The target was the Activator of Hsp90 ATPase homologue 1/2-like C-terminal domain-containing protein from a Verrucomicrobiaceae bacterium.

Target sequence: MKFLTPTTLCILAVSSQAAPVEYVQEIRVTAPPEAVWDALTMPELVKKWHMAPLQKIELKKGGRIIYARDGKVLISGTITEIEPEVKLSHTFRFGAADHPDTGTDGDTVVTYTLRQDGKDTVLKLVHSGFTEKNQTYTNVTGGWPFILKKLKVALEPAPSP

Starting minibinder sequence: NAAEKLEEAIDALFEMMEGADGKELEKLLKIAEKYLKMAEEMLKNNNADTEEDREEEAMLNYLRMVLKWLIELLRDKMERMMRERRRQ

Predicted starting complex, target first:
Amino acid sequence: MKFLTPTTLCILAVSSQAAPVEYVQEIRVTAPPEAVWDALTMPELVKKWHMAPLQKIELKKGGRIIYARDGKVLISGTITEIEPEVKLSHTFRFGAADHPDTGTDGDTVVTYTLRQDGKDTVLKLVHSGFTEKNQTYTNVTGGWPFILKKLKVALEPAPSP
Amino acid sequence: NAAEKLEEAIDALFEMMEGADGKELEKLLKIAEKYLKMAEEMLKNNNADTEEDREEEAMLNYLRMVLKWLIELLRDKMERMMRERRRQ
């Protein structure tokens, strides 16, 4: 009697290791990593590119990060990894913990990674932790390209008229 | 494209709500509700046939979420201002 074949195991491995549901984007910014870091973490700079102001940020592992306007929360999270000017990772949930318009997912994770390349910074954004392509996934995949474009514009000099 | 124009209009609403009084807030709320309906109509009419259509659909889903959040902001601010007037 033949046991599981290598082909059967490969099929099961592919099925059990299906590609993660996540969004990934890289942008190149003509600015040093320090400037990109500040634009991600300083409320005065975040307001230049993000629809919701950065109302609270505690720059440490376990610190809170909250995007809100006038106390109405759009995005809340907890910092899970922080390496100044290199990496910021935080959990992500739309609205307050009991927000009715979020998807059925638990918290997802946003990870920014910065790599210097000459006078440029390569910023890699990974939004991970989705169990399926739900409404939250659809919203962030729609939002991230626009948001990152505004971030790049905010960090680079305006073209002269 | 229409989604980009809608986004610019939404940005203008955020700017106008700073310093707005109760009558201005009521006007902004009606405009935000109109934009939400526009985003929903644009989503219904998008067939997702081309890559450009799919990108527009994705952006419209994002803008719809932002508009719902903005409407809640405007309602909350109007309610606070009405409470403050009653205390006067």
């Amino acid at each position: 009697m033949k046991f599981l074949t290598p082909t059967t195991l490969c099929i099961l491995a592919v099925s059990s290791q299906a590609a993660p549901v996540e969004y990934v984007q890289e942008i190149r910014v003509t600015a040093p990593p320090e400037a990109v870091w500040d634009a991600l973490t300083m409320p005065e700079l975040v307001k230049k590119w993000h629809m919701a102001p950065l109302q609270k940020i505690e720059l440490k592992k376990g610190g809170r990060i909250i995007y809100a306007r006038d106390g109405k929360v759009l995005i809340s999270g907890t910092i899970t990894e922080i390496e100044p000017e290199v990496k910021l990772s935080h959990t992500f949930r739309f609205g307050a913990a009991d927000h009715p318009d979020t998807g059925t997912d638990g918290d997802t994770v946003v990870t920014y990674t910065l790599r210097q390349d000459g006078k440029d910074t390569v910023l890699k954004l990974v939004h991970s932790g989705f169990t399926e392509k739900n409404q939250t996934y659809t919203n962030v995949t729609g939002g991230w390209p626009f948001i990152l474009k505004k971030l790049k514009v905010a960090l680079e000099p305006a073209p002269s008229p | 494209n229409a989604a980009e124009k809608l986004e610019e209009a939404i940005d203008a609403l955020f700017e106008m709500m700073e310093g707005a009084d109760g009558k201005e807030l009521e006007k902004l709320l009606k405009i935000a509700e109109k934009y939400l309906k526009m985003a929903e109509e644009m989503l219904k009419n998008n067939n997702a046939d081309t890559e450009e259509d799919r990108e527009e659909e994705a952006m419209l889903n994002y803008l719809r979420m932002v508009l719902k959040w903005l409407i809640e902001l405007l309602r909350d601010k109007m309610e606070r201002m009405m409470r403050e007037r009653r205390r006067q």

All structures and effects on binding were computed with a model rather than measured.

## Trial 1: F14S, A58Q and Y62K

In the starting binder, F14 lay against target M51 and R69, A58 grazed target T138 and G142, and Y62 covered target G142, G143, F146 and I147. Changing all three was predicted to impair binding severely, and the variant could not be placed reliably on the target. Trading aromatic rings for a small polar group and a charge probably removed important packing.

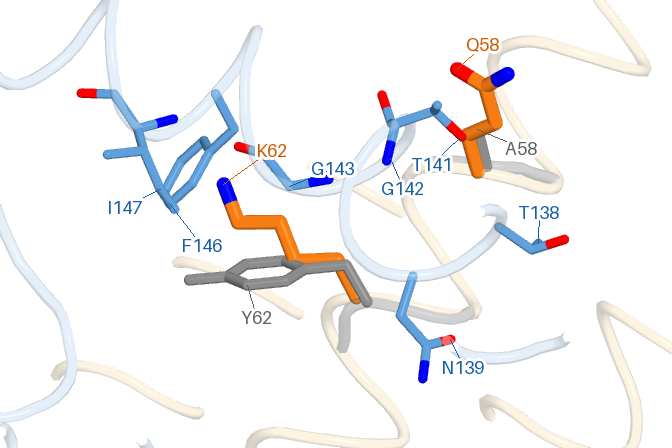
Y62K and A58Q overlaid on the earlier pose near target T138, G142, G143, F146 and I147, with old side chains gray, new ones orange and target residues blue. Throughout, dashed lines are the polar contacts of just the one model drawn; the discussion ignores those that don't recur across predictions.

## Trial 2: F14M and K68R

Binder F14 rested on target M51 and R69, whereas K68 had no stable partner. Predicted affinity rose, and the variant became the parent sequence. M14 kept the same partners, binder Y62 and V66 gained contact with target M51, and binder K77 formed a salt bridge with target D70. A flexible methionine may have let the helices settle more favorably, although K68R could also have contributed.

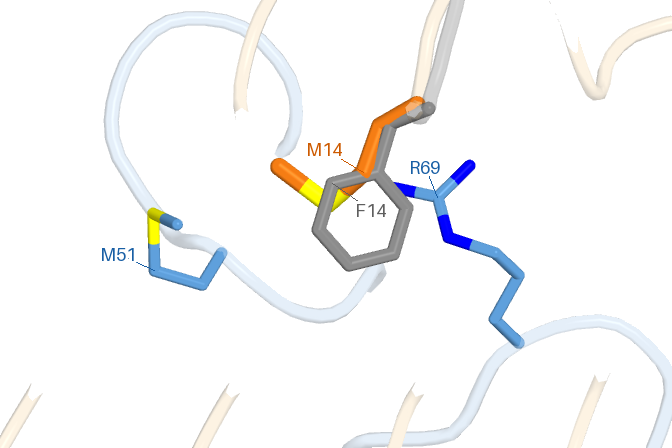
F14M beside target M51 and R69.

## Trial 3: E7Q and N61D

Binder E7 touched target F146 and paired with target K150, while binder N61 lay against target T138. The changes were predicted to impair binding and were discarded. Q7 kept its packing without the salt bridge, and D61 added a hydrogen bond to target Q135. The cost of bringing a negative charge into the interface at position 61 may have outweighed that bond, but its effect was not separated from that of E7Q.

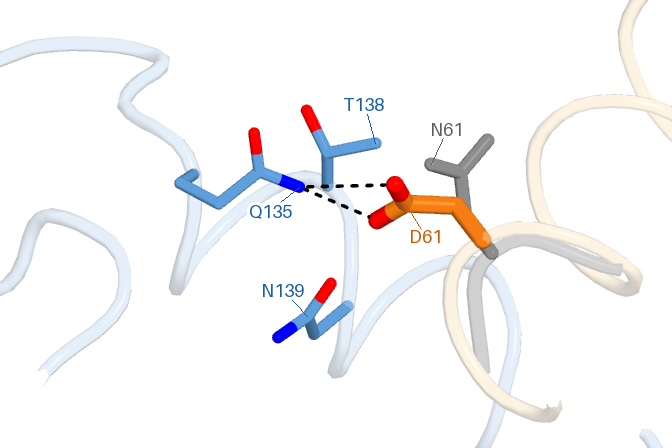
N61D with target Q135, T138 and N139.

## Trial 4: E7L, W69K and E79A

Binder W69 nestled against target A52, R69 and L74 and hydrogen-bonded to the backbone of target K72. Binder E7 met target F146 and K150, and binder E79 had no lasting contact. Predicted affinity fell, so the parent sequence was retained. L7 touched target M51 and F146, while K69 exchanged the tryptophan's contacts for a salt bridge with target D101. That charge pair was probably a poor substitute for nonpolar packing.

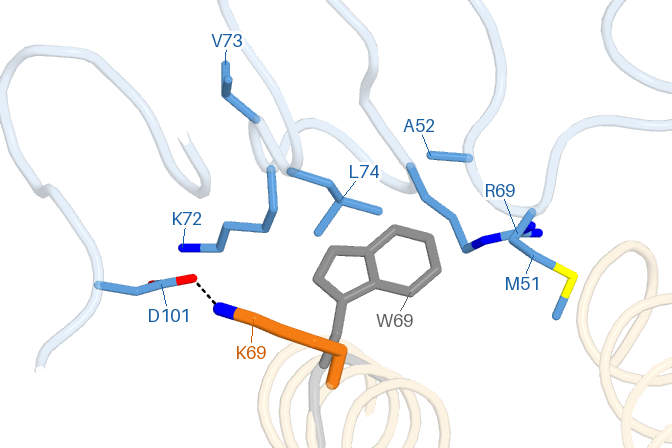
W69K among target A52, R69, K72, L74 and D101.

## Trial 5: E7N and Y62F

Binder E7 engaged target F146 and K150, and the Y62 ring spanned target M51, G142, G143, F146 and I147. Predicted affinity barely moved, and neither change was kept. N7 lost the salt bridge, while F62 retained most of the ring's contacts, exchanging target F146 for N139. Neither that bridge nor the tyrosine hydroxyl therefore seemed essential. Glycines leave a helix surface exposed, which would suit either flat ring.

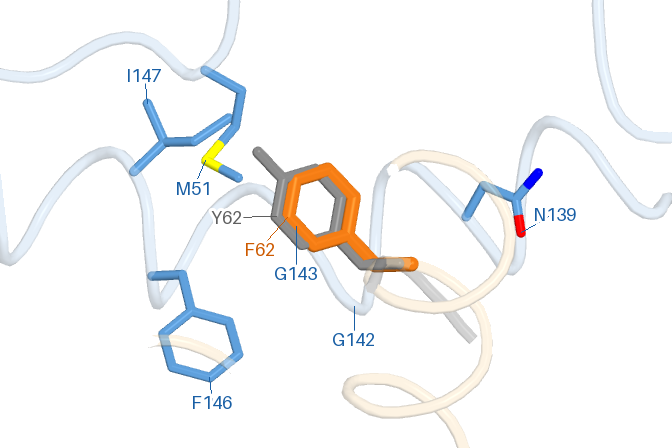
Y62F against target M51, N139, G142, G143, F146 and I147.

## Trial 6: R64L, M65Q and R80Q

Binder M65 sat against target F94 and N139, while the two arginines only brushed target Q135 and D70, respectively. The changes were predicted to leave binding much as it was, and the parent sequence stood. Q65 still touched target F94 and hydrogen-bonded to N139, and contacts along the binder's first helix shifted. Glutamine, unbranched like methionine, may have fitted the same space.

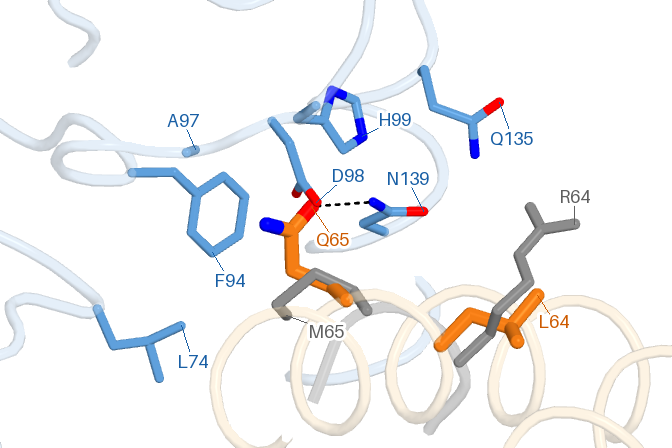
M65Q and R64L near target F94, Q135 and N139.

## Trial 7: A58L and E72K

Binder A58 scarcely reached target G142, and binder E72 formed a salt bridge with target K72. With predicted affinity essentially unchanged, the variant was set aside. L58 reached target T138 and T141, and the new lysine lay against target K72 and D98. Either the salt bridge contributed little, or the added packing offset its loss.

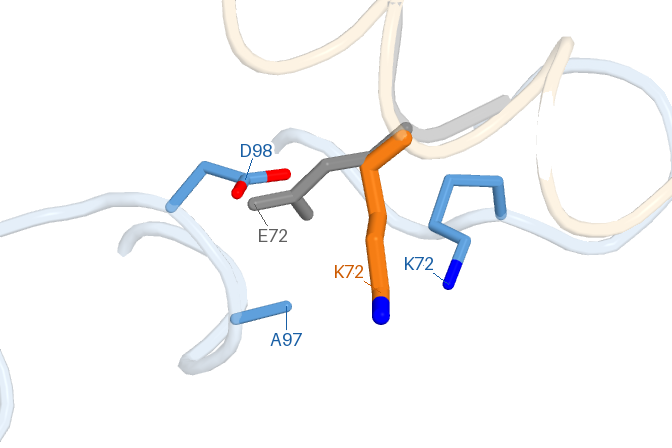
Binder E72K beside target K72, A97 and D98.

## Trial 8: E7D and V66L

Binder E7 contacted target F146 and K150, and binder V66 touched target M51. No appreciable effect on binding was predicted, and the parent sequence remained. The shorter D7 held the salt bridge but no longer reached target F146, while L66 stayed on target M51. Both changes preserved the side chain's chemical character, which probably explains the tolerance.

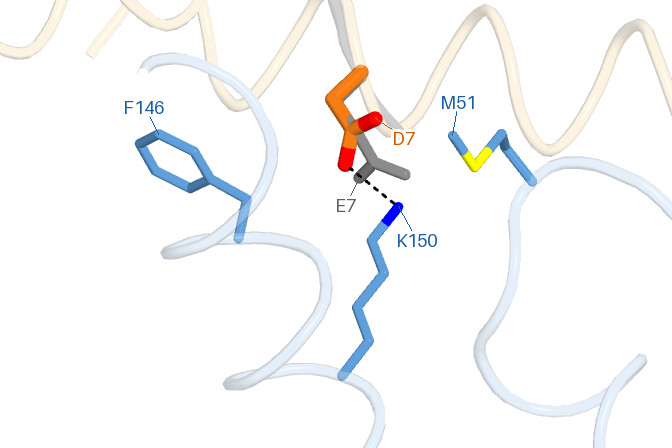
E7D with target M51, F146 and K150.

## Trial 9: M16A, N46I and W69K

Of these binder residues, only W69 engaged the target consistently, at A52, R69, L74 and the K72 backbone. The combination was predicted to impair binding and was dropped. K69 retained contact only with target L74. As in trial 4, lysine appeared ill suited to this partly nonpolar site, though the other changes might have affected the binder's fold.

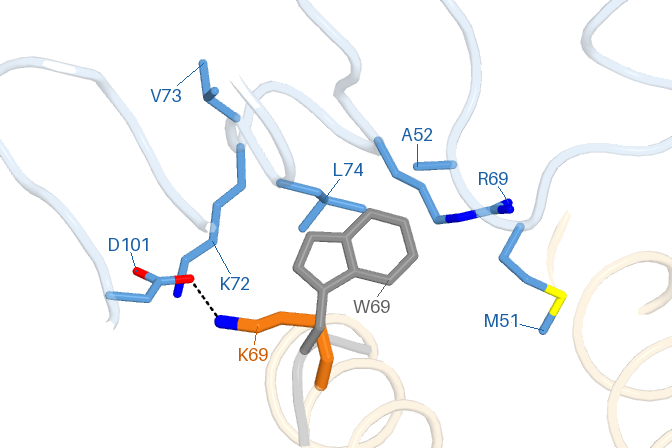
W69K near target A52, R69, K72 and L74.

## Trial 10: Y62M and W69Q

Binder Y62 covered the target helix around G143, and binder W69 occupied the patch around target A52 and L74. Predicted affinity fell sharply, leaving the parent sequence in place. No dependable bound arrangement emerged, so new contacts could not be assigned. Removing both rings plausibly disrupted neighboring packing sites at once.

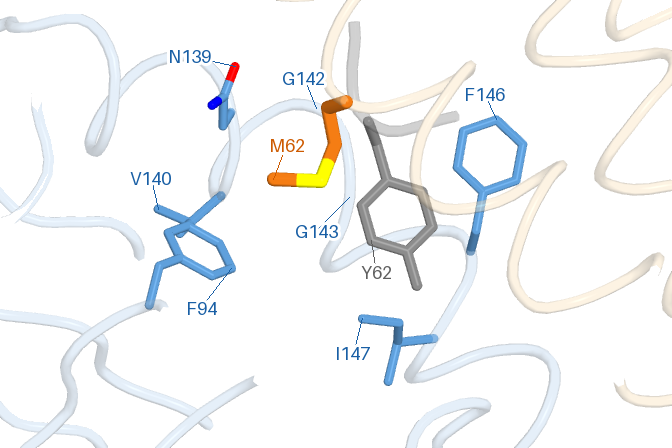
Y62M with target G142, G143, F146 and I147.

## Trial 11: E55Q, W69M and E72A

Binder E55 had no regular partner, W69 contacted target A52, R69, K72 and L74, and binder E72 paired with target K72. Together the changes were predicted to improve binding, and all three entered the parent sequence. M69 lay against target F94, while Q55 and A72 made no persistent contact. Binder M65 gained target T102 and binder L73 gained target L74, although binder M14 and Y62 left target M51. A flexible nonpolar residue at position 69 may have allowed better packing nearby, but no single change could be credited.

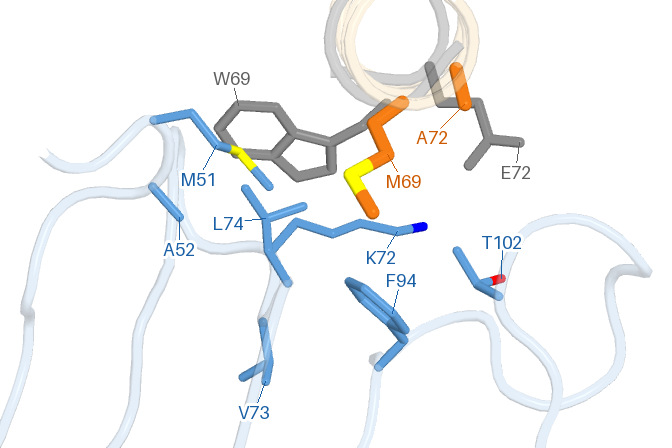
W69M and E72A among target A52, K72, L74, F94 and T102.

## Trial 12: E7L, M59S and Y62L

In the new parent sequence, E7 and M59 touched target F146, E7 also paired with target K150, and Y62 rested on target G143 and I147. A steep fall in predicted affinity ruled the variant out. L7 and S59 still touched target F146, but the salt bridge disappeared, L62 reached only the target glycines, and binder N61 lost target Q135 and T138. Leucine probably could not reproduce the ring's flat contact, and the other changes may have added to the loss.

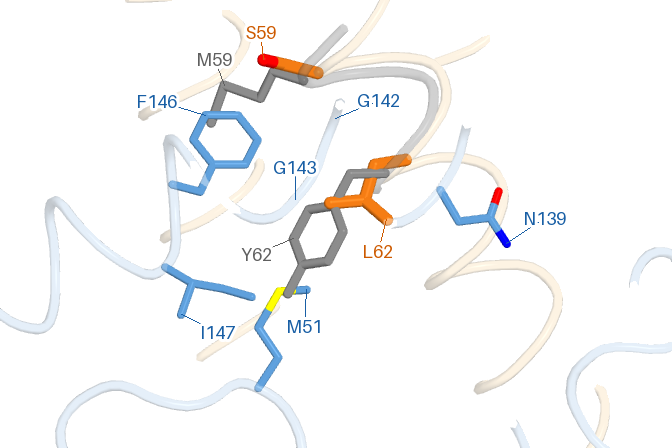
Y62L and M59S beside target G142, G143, F146 and I147.

## Trial 13: E7L, M65L and V66W

Binder E7 met target F146 and K150, binder M65 lay among target F94, T102 and N139, and binder V66 touched target M51. Predicted affinity fell, and the changes were not carried forward. L7 lost the salt bridge, L65 exchanged target T102 for H99, and W66 spread across target M51, A52, L74 and I75. Broader nonpolar contact was evidently insufficient, perhaps because branched leucine fitted position 65 poorly.

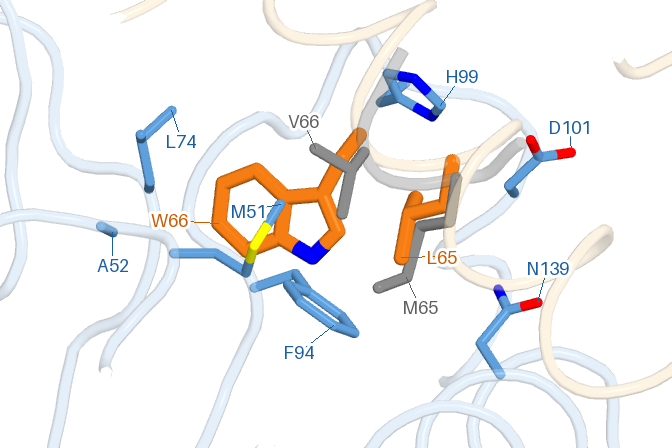
M65L and V66W with target M51, A52, L74, F94, H99 and N139.

## Trial 14: M16A and M65L

Binder M16 made no sustained contact, whereas M65 touched target F94, T102 and N139. This pair was predicted to impair binding greatly and was rejected. L65 again exchanged target T102 for H99, and binder N61, R68 and K77 lost contacts with target Q135, D101 and D70, respectively. Leucine may have displaced the binder's third helix, although an indirect effect of M16A could not be excluded.

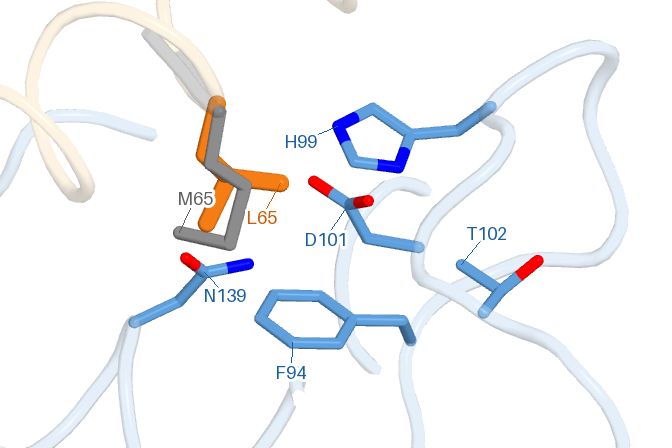
M65L among target F94, H99, D101, T102 and N139.

## Trial 15: E4W, D11Q and M14E

Binder E4 skimmed target K149, D11 formed a salt bridge with target K150, and M14 rested on target R69. Predicted affinity fell, and the parent sequence was kept. W4 lay against target F146 and K149 and E14 paired with target R69, but Q11 hardly reached target K150. Binder L73 and K77 also lost target L74 and D70, respectively. These losses may have outweighed the new interactions.

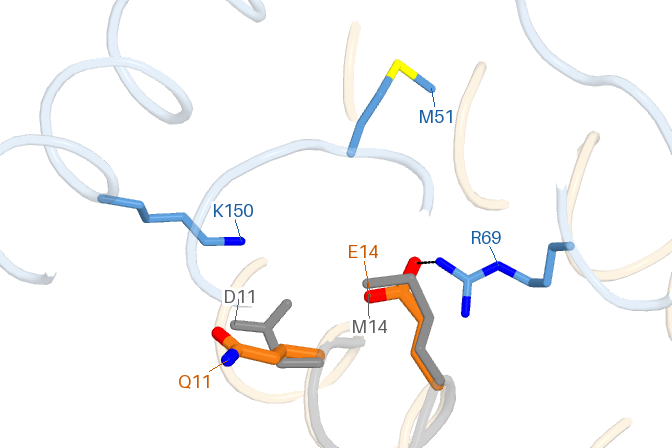
M14E and D11Q near target M51, R69 and K150.

## Trial 16: M65L and V66W

Binder M65 contacted target F94, T102 and N139, and binder V66 lay on target M51. The two changes were predicted to impair binding and were not adopted. L65 lost target T102, while W66 again covered target M51, A52, L74 and I75. The predicted decline in trial 13 thus did not require E7L. Leucine at position 65 remained the likeliest cause, though it was never tested alone.

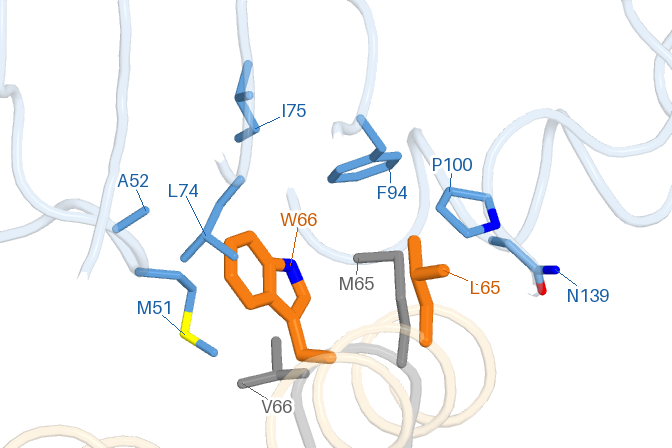
M65L and V66W beside target M51, A52, L74, I75, F94 and N139.

## The final design and the target's preferences

The best design by predicted binding came from trial 11 and carried F14M, E55Q, K68R, W69M and E72A.

Final sequence: NAAEKLEEAIDALMEMMEGADGKELEKLLKIAEKYLKMAEEMLKNNNADTEEDRQEEAMLNYLRMVLRMLIALLRDKMERMMRERRRQ

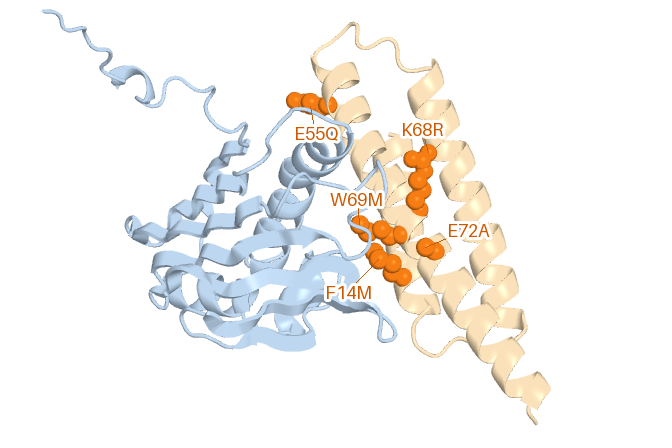
The final complex, with the target pale blue, the binder pale orange and side chains that differ from the start as orange spheres.

The predictions favored an aromatic ring at binder position 62, against target G143 and I147. Tyrosine and phenylalanine both served, whereas every variant with lysine, methionine or leucine there fared far worse, always alongside other changes. Near target F94, they favored unbranched methionine or glutamine at binder position 65 and a nonpolar residue at 69, methionine in the best design. Binder M14, M59, V66 and L73 supplied further nonpolar packing, and binder N61 offered a neutral hydrogen-bonding group to target Q135.

Around this core, binder E7 and D11 paired with target K150, binder E18 with target K47, binder R68 with target D101, and binder K77 with target D70. The acids at binder positions 7 and 72 appeared dispensable. The predictions disfavored combinations containing leucine at 65, lysine or glutamine at 69, or serine or glutamate at 14, and new contacts offered little benefit when the existing packing was disturbed.